User: How does an antibody grip a small protein whose surface mixes acidic and basic side chains with exposed aromatic rings? The target is the RNase P subunit RPR2 from Halobacteria.

Target: MVRHDTATCPDCDSLLWFGTKSEGNGWAVYYECTACGFERRAGRIAMADVDDRDAVWERAEGMGEQF

Starting Fv: VH: QVQLQESGPGLVKPSETLSLTCTVSGGSVSSDDYNWGWIRQPPGKGLEWIGSIHSSRYTRYNPSLKSRVTISVDTSKNQFSLKMNSMTAADTAVYYCARQEYRIVGGLPFFGRNVFPYWGQGTLVTVSS VL: QSALTQPPSVSGAPGQRVAISCTGSSANIGAGKDVHWYQQLPRTAPKLLIYGDDERPSGVPDRFSGSQSGTSASLVITGLQPEDEADYFCQSKDSEENAWVFGTGTKVTVL

Computed backbone of the complex, before any changes:
């Protein structure tokens, strides 16, 4: 996982960490608070919707707006 | 390069409180990148996570132990500590301190990691009259 | 306390293949949580062997491999050597208990 620059945990205000896990023909995106253990599936990225790994990363990080 | 060293008594009487300290060198207990954990292993048995503390002072405990466990940090000494109340013979174990990491250097940027790559040498605590 | 289930022991002759299972539940391995593996030599601290289901830290030989499927994980040792005689533990996260869980441990004996 990688620490987000701005997204904070709704339960404790620590910065969130996010990562991806393979899921079918894409990736599930998870956000987690390493302090209190809050976790949320933030969304999914389909392989067909991205050109490369940098785009997957950028979209996963962008999902931090929902926190 | 980070090193962890447990210190504390090797013998505790039943019903008394265990107090252990982990001294950290080559790194900082104040770093937001890590949690600091306690893990125990009864002789000849498996590993049991006791709890972890974040630099924000948030603590997480094994639900089976949380009623009698307190973990704390002393940033001035670069140490973190374990207190466990009401010790019994079942609590006889080797106690390890460990650094918990969420990213391993050289890992893929998209894979989350919740690992214990750095451990102290362990200290045996015996609960006996 | 919750634990991941492992066989108590496995054995093999030098050069053989052994496999160690780690059985969890829908709350941990089955929820897509990573599985890590530790090797513990006698009277030493555990050492990280495999992380993120199948990744090897620098310095771990490629005869050690990990995999995950469904609610279970597996550690495989090929080309078994005498120095591989140790205890092996899996680890994951239990989402329902918000807790780190270890496996029950497996002793590997080299015959």
């Amino acid at each position: 996982m990688v620490r987000h620059d701005t997204a904070t945990c709704p339960d404790c205000d620590s910065l969130l960490w996010f990562g991806t896990k393979s899921e079918g023909n894409g990736w599930a995106v998870y956000y987690e608070c390493t302090a209190c253990g809050f976790e949320r599936r933030a969304g999914r990225i389909a392989m067909a919707d991205v050109d490369d790994r940098d785009a997957v990363w950028e979209r996963a990080e962008g999902m931090g707006e929902q926190f | 390069q980070v090193q962890l060293q447990e210190s504390g008594p090797g013998l505790v009487k039943p019903s008394e409180t265990l107090s252990l300290t982990c001294t950290v060198s080559g790194g900082s207990v104040s770093s937001d990148d890590y949690n600091w954990g306690w893990i125990r292993q009864p002789p000849g048995k498996g590993l049991e996570w006791i709890g972890s503390i974040h630099s924000s002072r948030y603590t997480r405990y094994n639900p089976s132990l949380k009623s009698r466990v307190t973990i704390s940090v002393d940033t001035s000494k670069n140490q973190f500590s374990l207190k466990m109340n009401s010790m019994t013979a079942a609590d006889t174990a080797v106690y390890y301190c460990a650094r918990q990491e969420y990213r391993i250097v050289g890992g893929l940027p998209f894979f989350g990691r919740n690992v214990f790559p750095y451990w102290g040498q362990g200290t045996l605590v015996t609960v006996s009259s | 306390q919750s634990a991941l289930t492992q066989p108590p022991s496995v054995s093999g002759a030098p050069g053989q293949r052994v496999a160690i299972s780690c059985t969890g539940s829908s709350a941990n391995i089955g929820a897509g949580k990573d599985v890590h593996w530790y090797q513990q030599l006698p009277r030493t601290a555990p050492k990280l062997l495999i992380y993120g289901d199948d990744e090897r830290p620098s310095g771990v030989p490629d005869r050690f491999s990990g995999s995950q499927s469904g609610t279970s994980a597996s550690l495989v040792i090929t080309g078994l050597q005498p120095e591989d005689e140790a205890d092996y533990f899996c680890q994951s996260k239990d989402s329902e208990e918000n807790a780190w869980v270890f496996g029950t441990g497996t002793k590997v004996t080299v015959l």

Advisor: It has to complement the charges while covering the nonpolar patches. Every structure and outcome here is a computational prediction, not an assay result. Numbering is sequential along each chain; H: and L: mark the antibody's heavy and light chains, and target residues have no prefix. Each step is compared with the template, the best design so far.

User: Is H:R60->I/L:D53->Q deleterious to binding?

Advisor: Yes, it is predicted to be deleterious. In the template, H:R60 in CDR-H2 rests against C36, and L:D53 in CDR-L2 forms a salt bridge with K21, which neutral glutamine cannot reproduce. The variant has no reliable pose, so either substitution could be responsible.

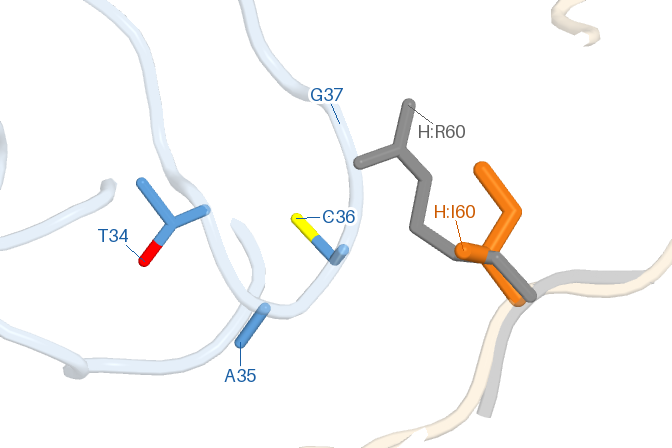
H:R60->I beside T34, A35, C36 and G37, with the old side chain gray, the new one orange and target residues blue. Here and below, any dashes link polar atoms that lie close in one sampled model; only those that persist from model to model count as bonds in the text.

User: Does L:A31->V/L:G32->L bind more tightly than the template?

Advisor: Yes, it is predicted to bind more tightly, and it becomes the template. In CDR-L1, the backbone hydrogen bond from L:G32 to K21 gives way to leucine packing against K21 and Y30. Position L:31 makes no lasting contact before or after, so the added nonpolar contact at L:32 is the likelier, though unisolated, cause.

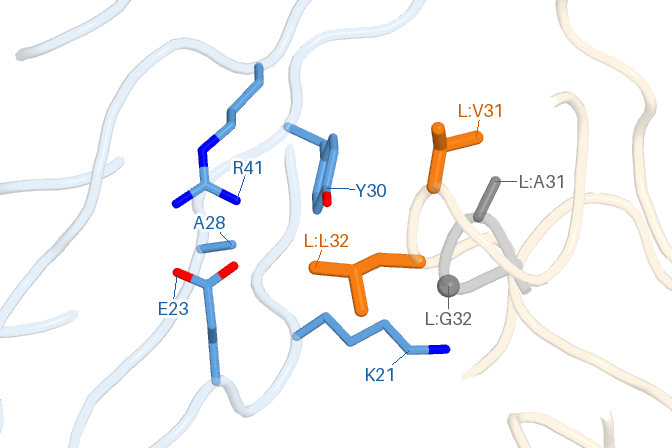
L:A31->V/L:G32->L near K21, Y30 and R41.

User: Would you keep or drop H:R103->L/L:N98->R?

Advisor: Drop it; predicted binding suffers badly. H:R103 in CDR-H3 lies against W17, and L:N98 in CDR-L3 hydrogen-bonds to the C36 backbone. No trustworthy pose emerges, but leucine may miss arginine's reach, and arginine may be too long to replace the asparagine.

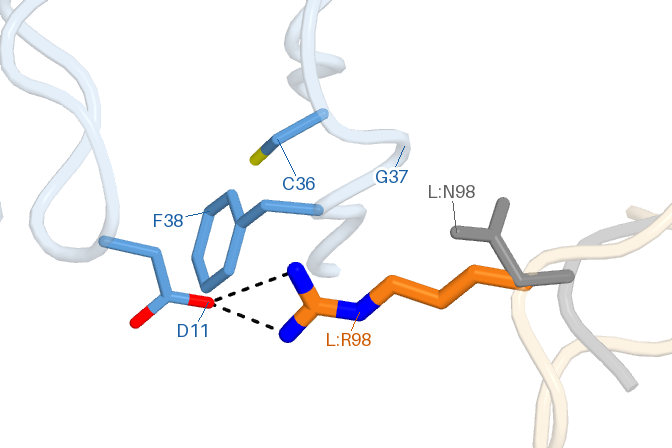
L:N98->R near C36, G37 and F38.

User: Assess whether H:H54->T/H:G112->I damages binding.

Advisor: It does, severely, in the prediction. H:H54 in CDR-H2 covers T34 and A35, while H:G112 in CDR-H3 only grazes M1. The variant's placement is uncertain; threonine may cover less, or isoleucine may strain a loop that relies on glycine.

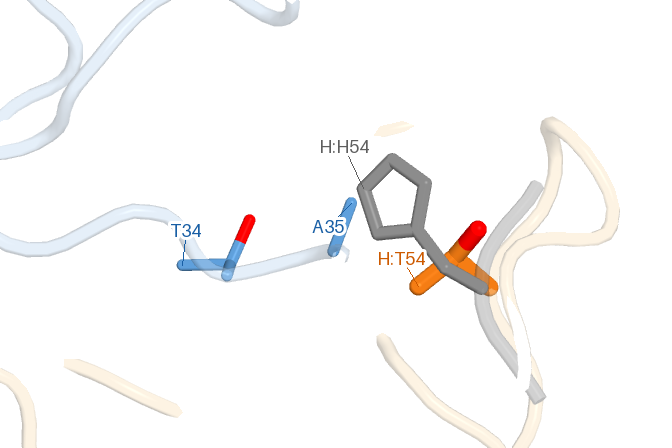
H:H54->T beside T34 and A35.

User: Is H:F110->L/H:R113->N deleterious?

Advisor: Yes, computed binding weakens. In CDR-H3, H:F110 brushes M1, T20, R53 and W57, whereas the leucine makes a main-chain hydrogen bond with M1. Asparagine loses the packing of H:R113 against M1. H:P109 gains M1 and V2, but H:H54 leaves T34, and the trade appears unfavorable.

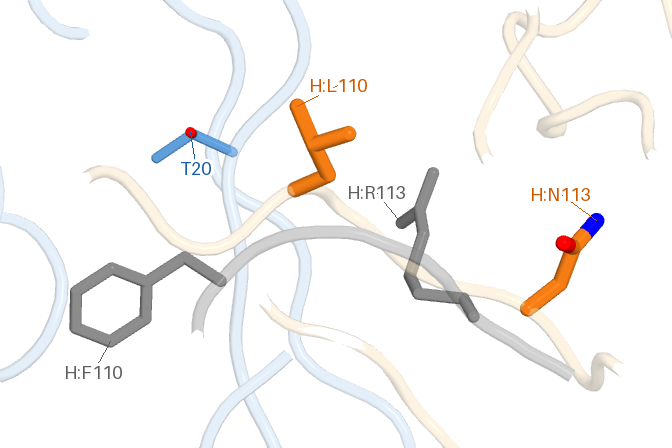
H:F110->L/H:R113->N with T20.

User: Does H:R113->K/H:N114->Y bind more tightly?

Advisor: Yes, the model favors it, and it is the new template. Lysine retains the packing against M1. Where H:N114 in CDR-H3 hardly reaches E32, tyrosine hydrogen-bonds to it and lies against M1, E32 and T34. That broader coverage plausibly outweighs the lost salt bridges of H:D33 with R3 and L:K93 with E32.

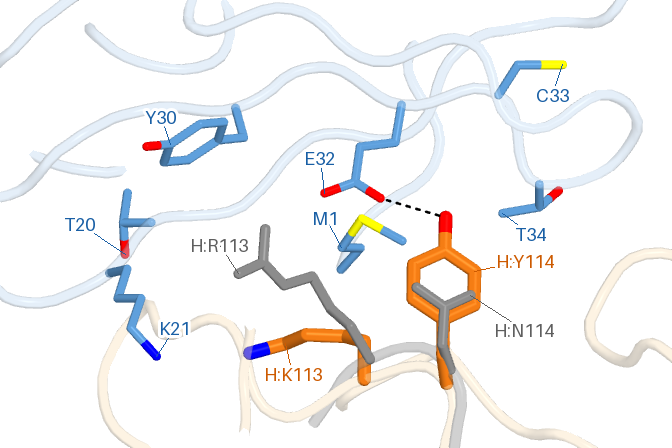
H:R113->K/H:N114->Y among M1, Y30, E32 and T34.

User: Keep or drop H:I104->E/L:D34->Q?

Advisor: Drop it; expected binding falls sharply. H:I104 in CDR-H3 shares a backbone hydrogen bond with M1, and L:D34 in CDR-L1 pairs with the charge of K21. Glutamine forfeits that pairing, and glutamate may dislike its surroundings, although no dependable pose confirms either explanation.

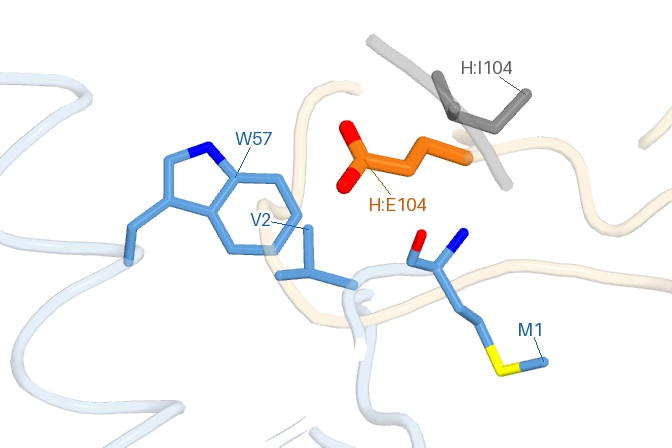
H:I104->E near M1, V2 and W57.

User: Assess whether H:D32->N/H:L108->P damages binding.

Advisor: It does; the predicted loss is large. H:D32 in CDR-H1 forms a salt bridge with R3, and H:L108 in CDR-H3 skims R53. The complex is no longer modelled convincingly, perhaps because asparagine lacks the charge or proline distorts the loop.

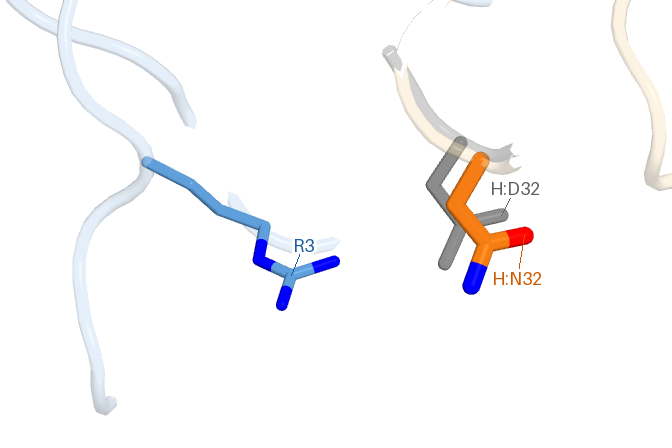
H:D32->N beside R3.

User: Is H:L108->R/H:Y114->H deleterious?

Advisor: Yes, by prediction. Arginine loses the light touch on R53, possibly through like-charge repulsion. Histidine keeps the hydrogen bond and packing with E32, but the smaller ring gives up M1 and T34. L:K93 regains E32, while H:R103 leaves W17.

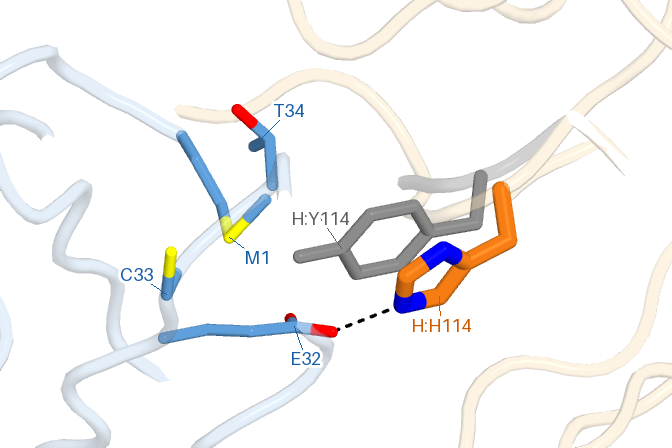
H:Y114->H near M1, E32 and T34.

User: Does H:R60->Y/L:L32->F bind more tightly?

Advisor: No; modelled binding is much weaker. Rigid rings replace the flexible side chains resting on C36 and K21, respectively. Either may fit poorly, but without a credible pose that remains conjecture.

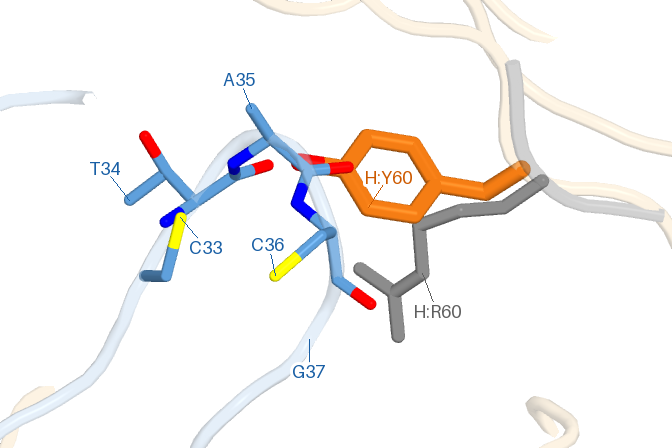
H:R60->Y near T34, A35, C36 and G37.

User: Keep or drop H:Y102->H/L:D34->L?

Advisor: Drop it; predicted binding suffers greatly. At H:102 in CDR-H3, histidine preserves the backbone bond to M1 and contact with T34, but not tyrosine's packing against M1 and W17. Leucine abandons the K21 salt bridge. H:H54 also releases T34 and H:R103 releases W17, so the damage seems to spread beyond the substituted positions.

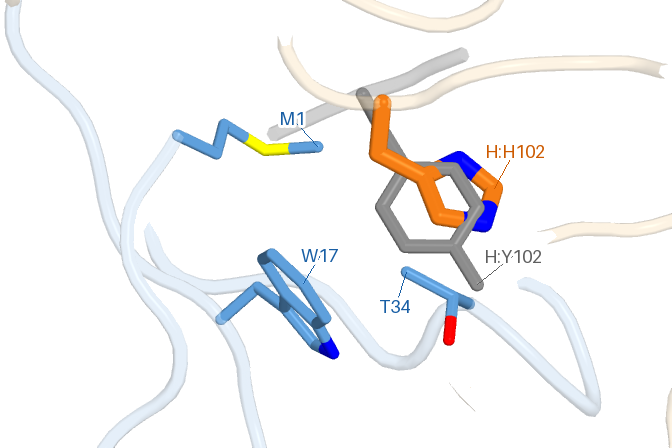
H:Y102->H with M1, W17 and T34.

User: Assess whether H:L108->E/H:F110->Y damages binding.

Advisor: It does, heavily, as computed. The original residues only graze R53 and T20, respectively, and the variant has no secure pose. Glutamate might seem a natural partner for R53, and tyrosine adds only a hydroxyl, so the contacts leave this result unexplained.

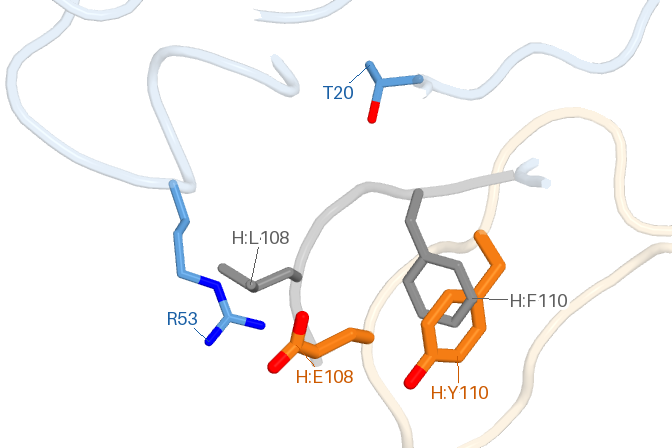
H:L108->E/H:F110->Y near T20 and R53.

User: Is H:N35->W/H:G107->L deleterious?

Advisor: Yes, strongly so in the model. H:N35 in CDR-H1 hydrogen-bonds to the T34 backbone, while H:G107 in CDR-H3 has no persistent contact. The new pose is unreliable; tryptophan may crowd a close polar contact, or leucine may restrict the loop.

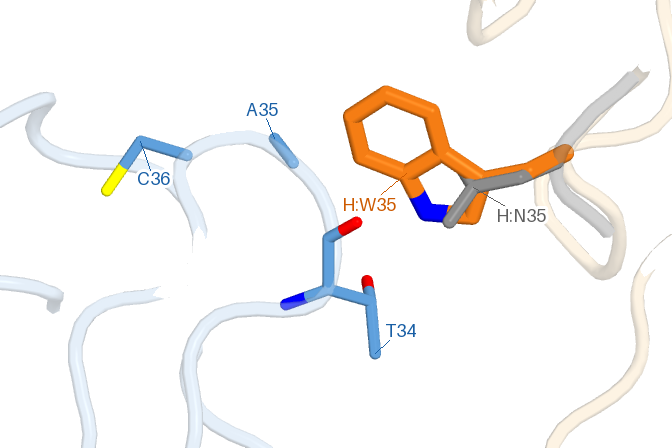
H:N35->W beside T34, A35 and C36.

User: Does H:L108->F/L:W100->Y bind more tightly?

Advisor: Yes, predicted binding tightens, and this becomes the template. Where leucine skims R53, phenylalanine packs against R53 and W57 in the target's helical region, and a flat ring suits both guanidinium and indole. L:100 in CDR-L3 has no steady contact either way, though it could act indirectly. H:Y114 loses its contacts with M1 and E32, and L:K93 recovers its salt bridge with E32.

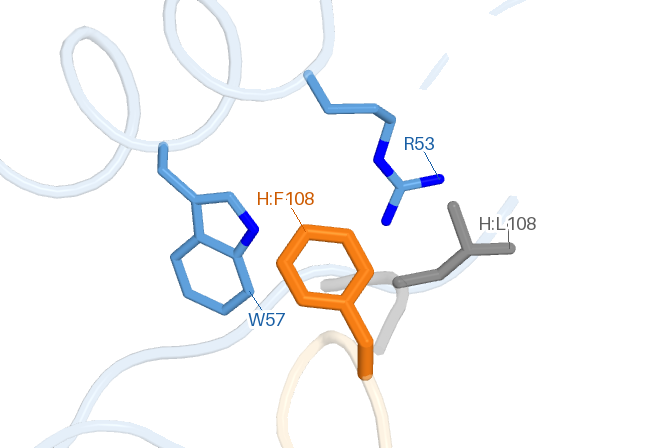
H:L108->F with R53 and W57.

User: Keep or drop H:D32->S/H:Y102->G?

Advisor: Drop it; computed binding deteriorates steeply. Serine cannot form the salt bridge with R3, and glycine removes the ring lying against W17 and T34. With no believable pose, the effects cannot be separated.

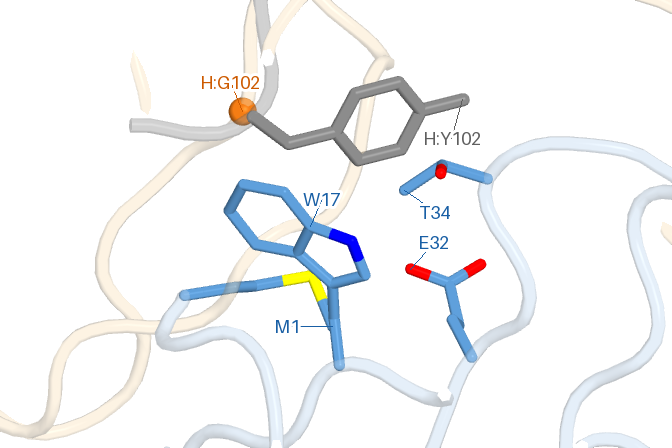
H:Y102->G near M1, W17 and T34.

User: Assess whether H:F110->E/H:G112->F damages binding.

Advisor: It does; expected binding is far weaker. H:F110 now bonds to M1 through its backbone and packs against V2, while H:G112 just brushes M1. The variant's pose is doubtful. Charge beside V2 may be costly, and bulk at H:112 may not fit, as with isoleucine earlier.

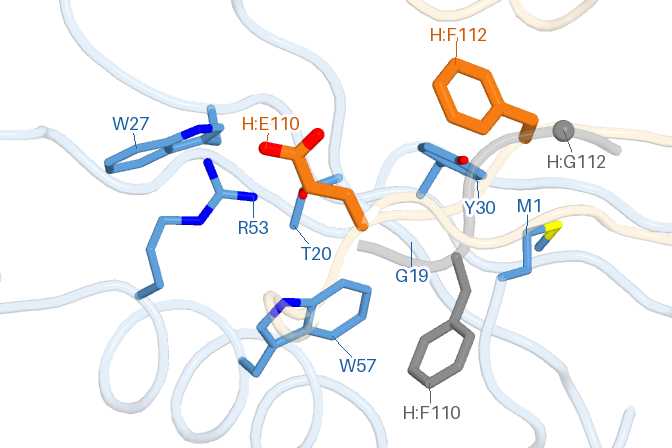
H:F110->E/H:G112->F near M1, T20, Y30 and W57.

User: Which design is best overall?

Advisor: The one carrying H:L108->F/H:R113->K/H:N114->Y/L:A31->V/L:G32->L/L:W100->Y. It is predicted to bind far better than the start, with a confidently modelled interface.

Final Fv: VH: QVQLQESGPGLVKPSETLSLTCTVSGGSVSSDDYNWGWIRQPPGKGLEWIGSIHSSRYTRYNPSLKSRVTISVDTSKNQFSLKMNSMTAADTAVYYCARQEYRIVGGFPFFGKYVFPYWGQGTLVTVSS VL: QSALTQPPSVSGAPGQRVAISCTGSSANIGVLKDVHWYQQLPRTAPKLLIYGDDERPSGVPDRFSGSQSGTSASLVITGLQPEDEADYFCQSKDSEENAYVFGTGTKVTVL

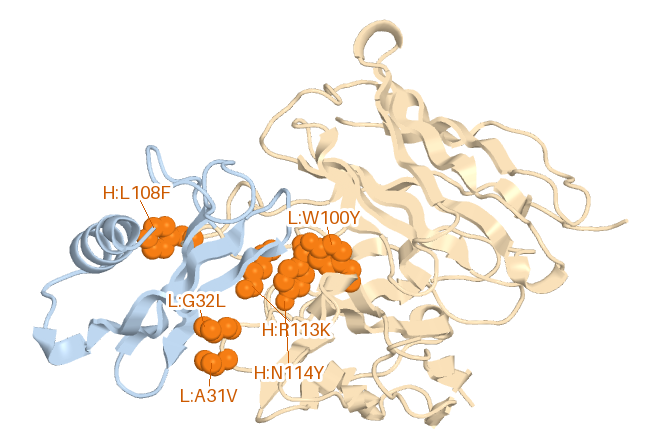
The final complex, with the target pale blue, the binder pale orange and side chains that differ from the start as orange spheres.

User: What does this target want from a binder?

Advisor: The predictions favor complementary charges: aspartate at H:32 for R3 and at L:34 and L:53 for K21, with lysine at H:113, L:33 and L:93 for E32 and E39. Along the loop from T34 to C36, they favor keeping H:N35, H:H54, H:R60 and L:N98 for hydrogen bonds and H:Y58 for packing.

They also favor nonpolar cover: H:Y102 on W17 and T34, H:F108 on R53 and W57, H:F110 on V2, and L:L32 on Y30 and R41. The backbones of H:102 and H:110 hold M1. H:Y114 arrives with a predicted gain, although its contacts do not all persist.

The modelled losses argue against neutralizing those aspartates, shrinking H:Y102, replacing H:R60 or H:F110, putting charge or proline at H:108, and enlarging H:G112. Because substitutions come in pairs, each single-position preference remains an inference.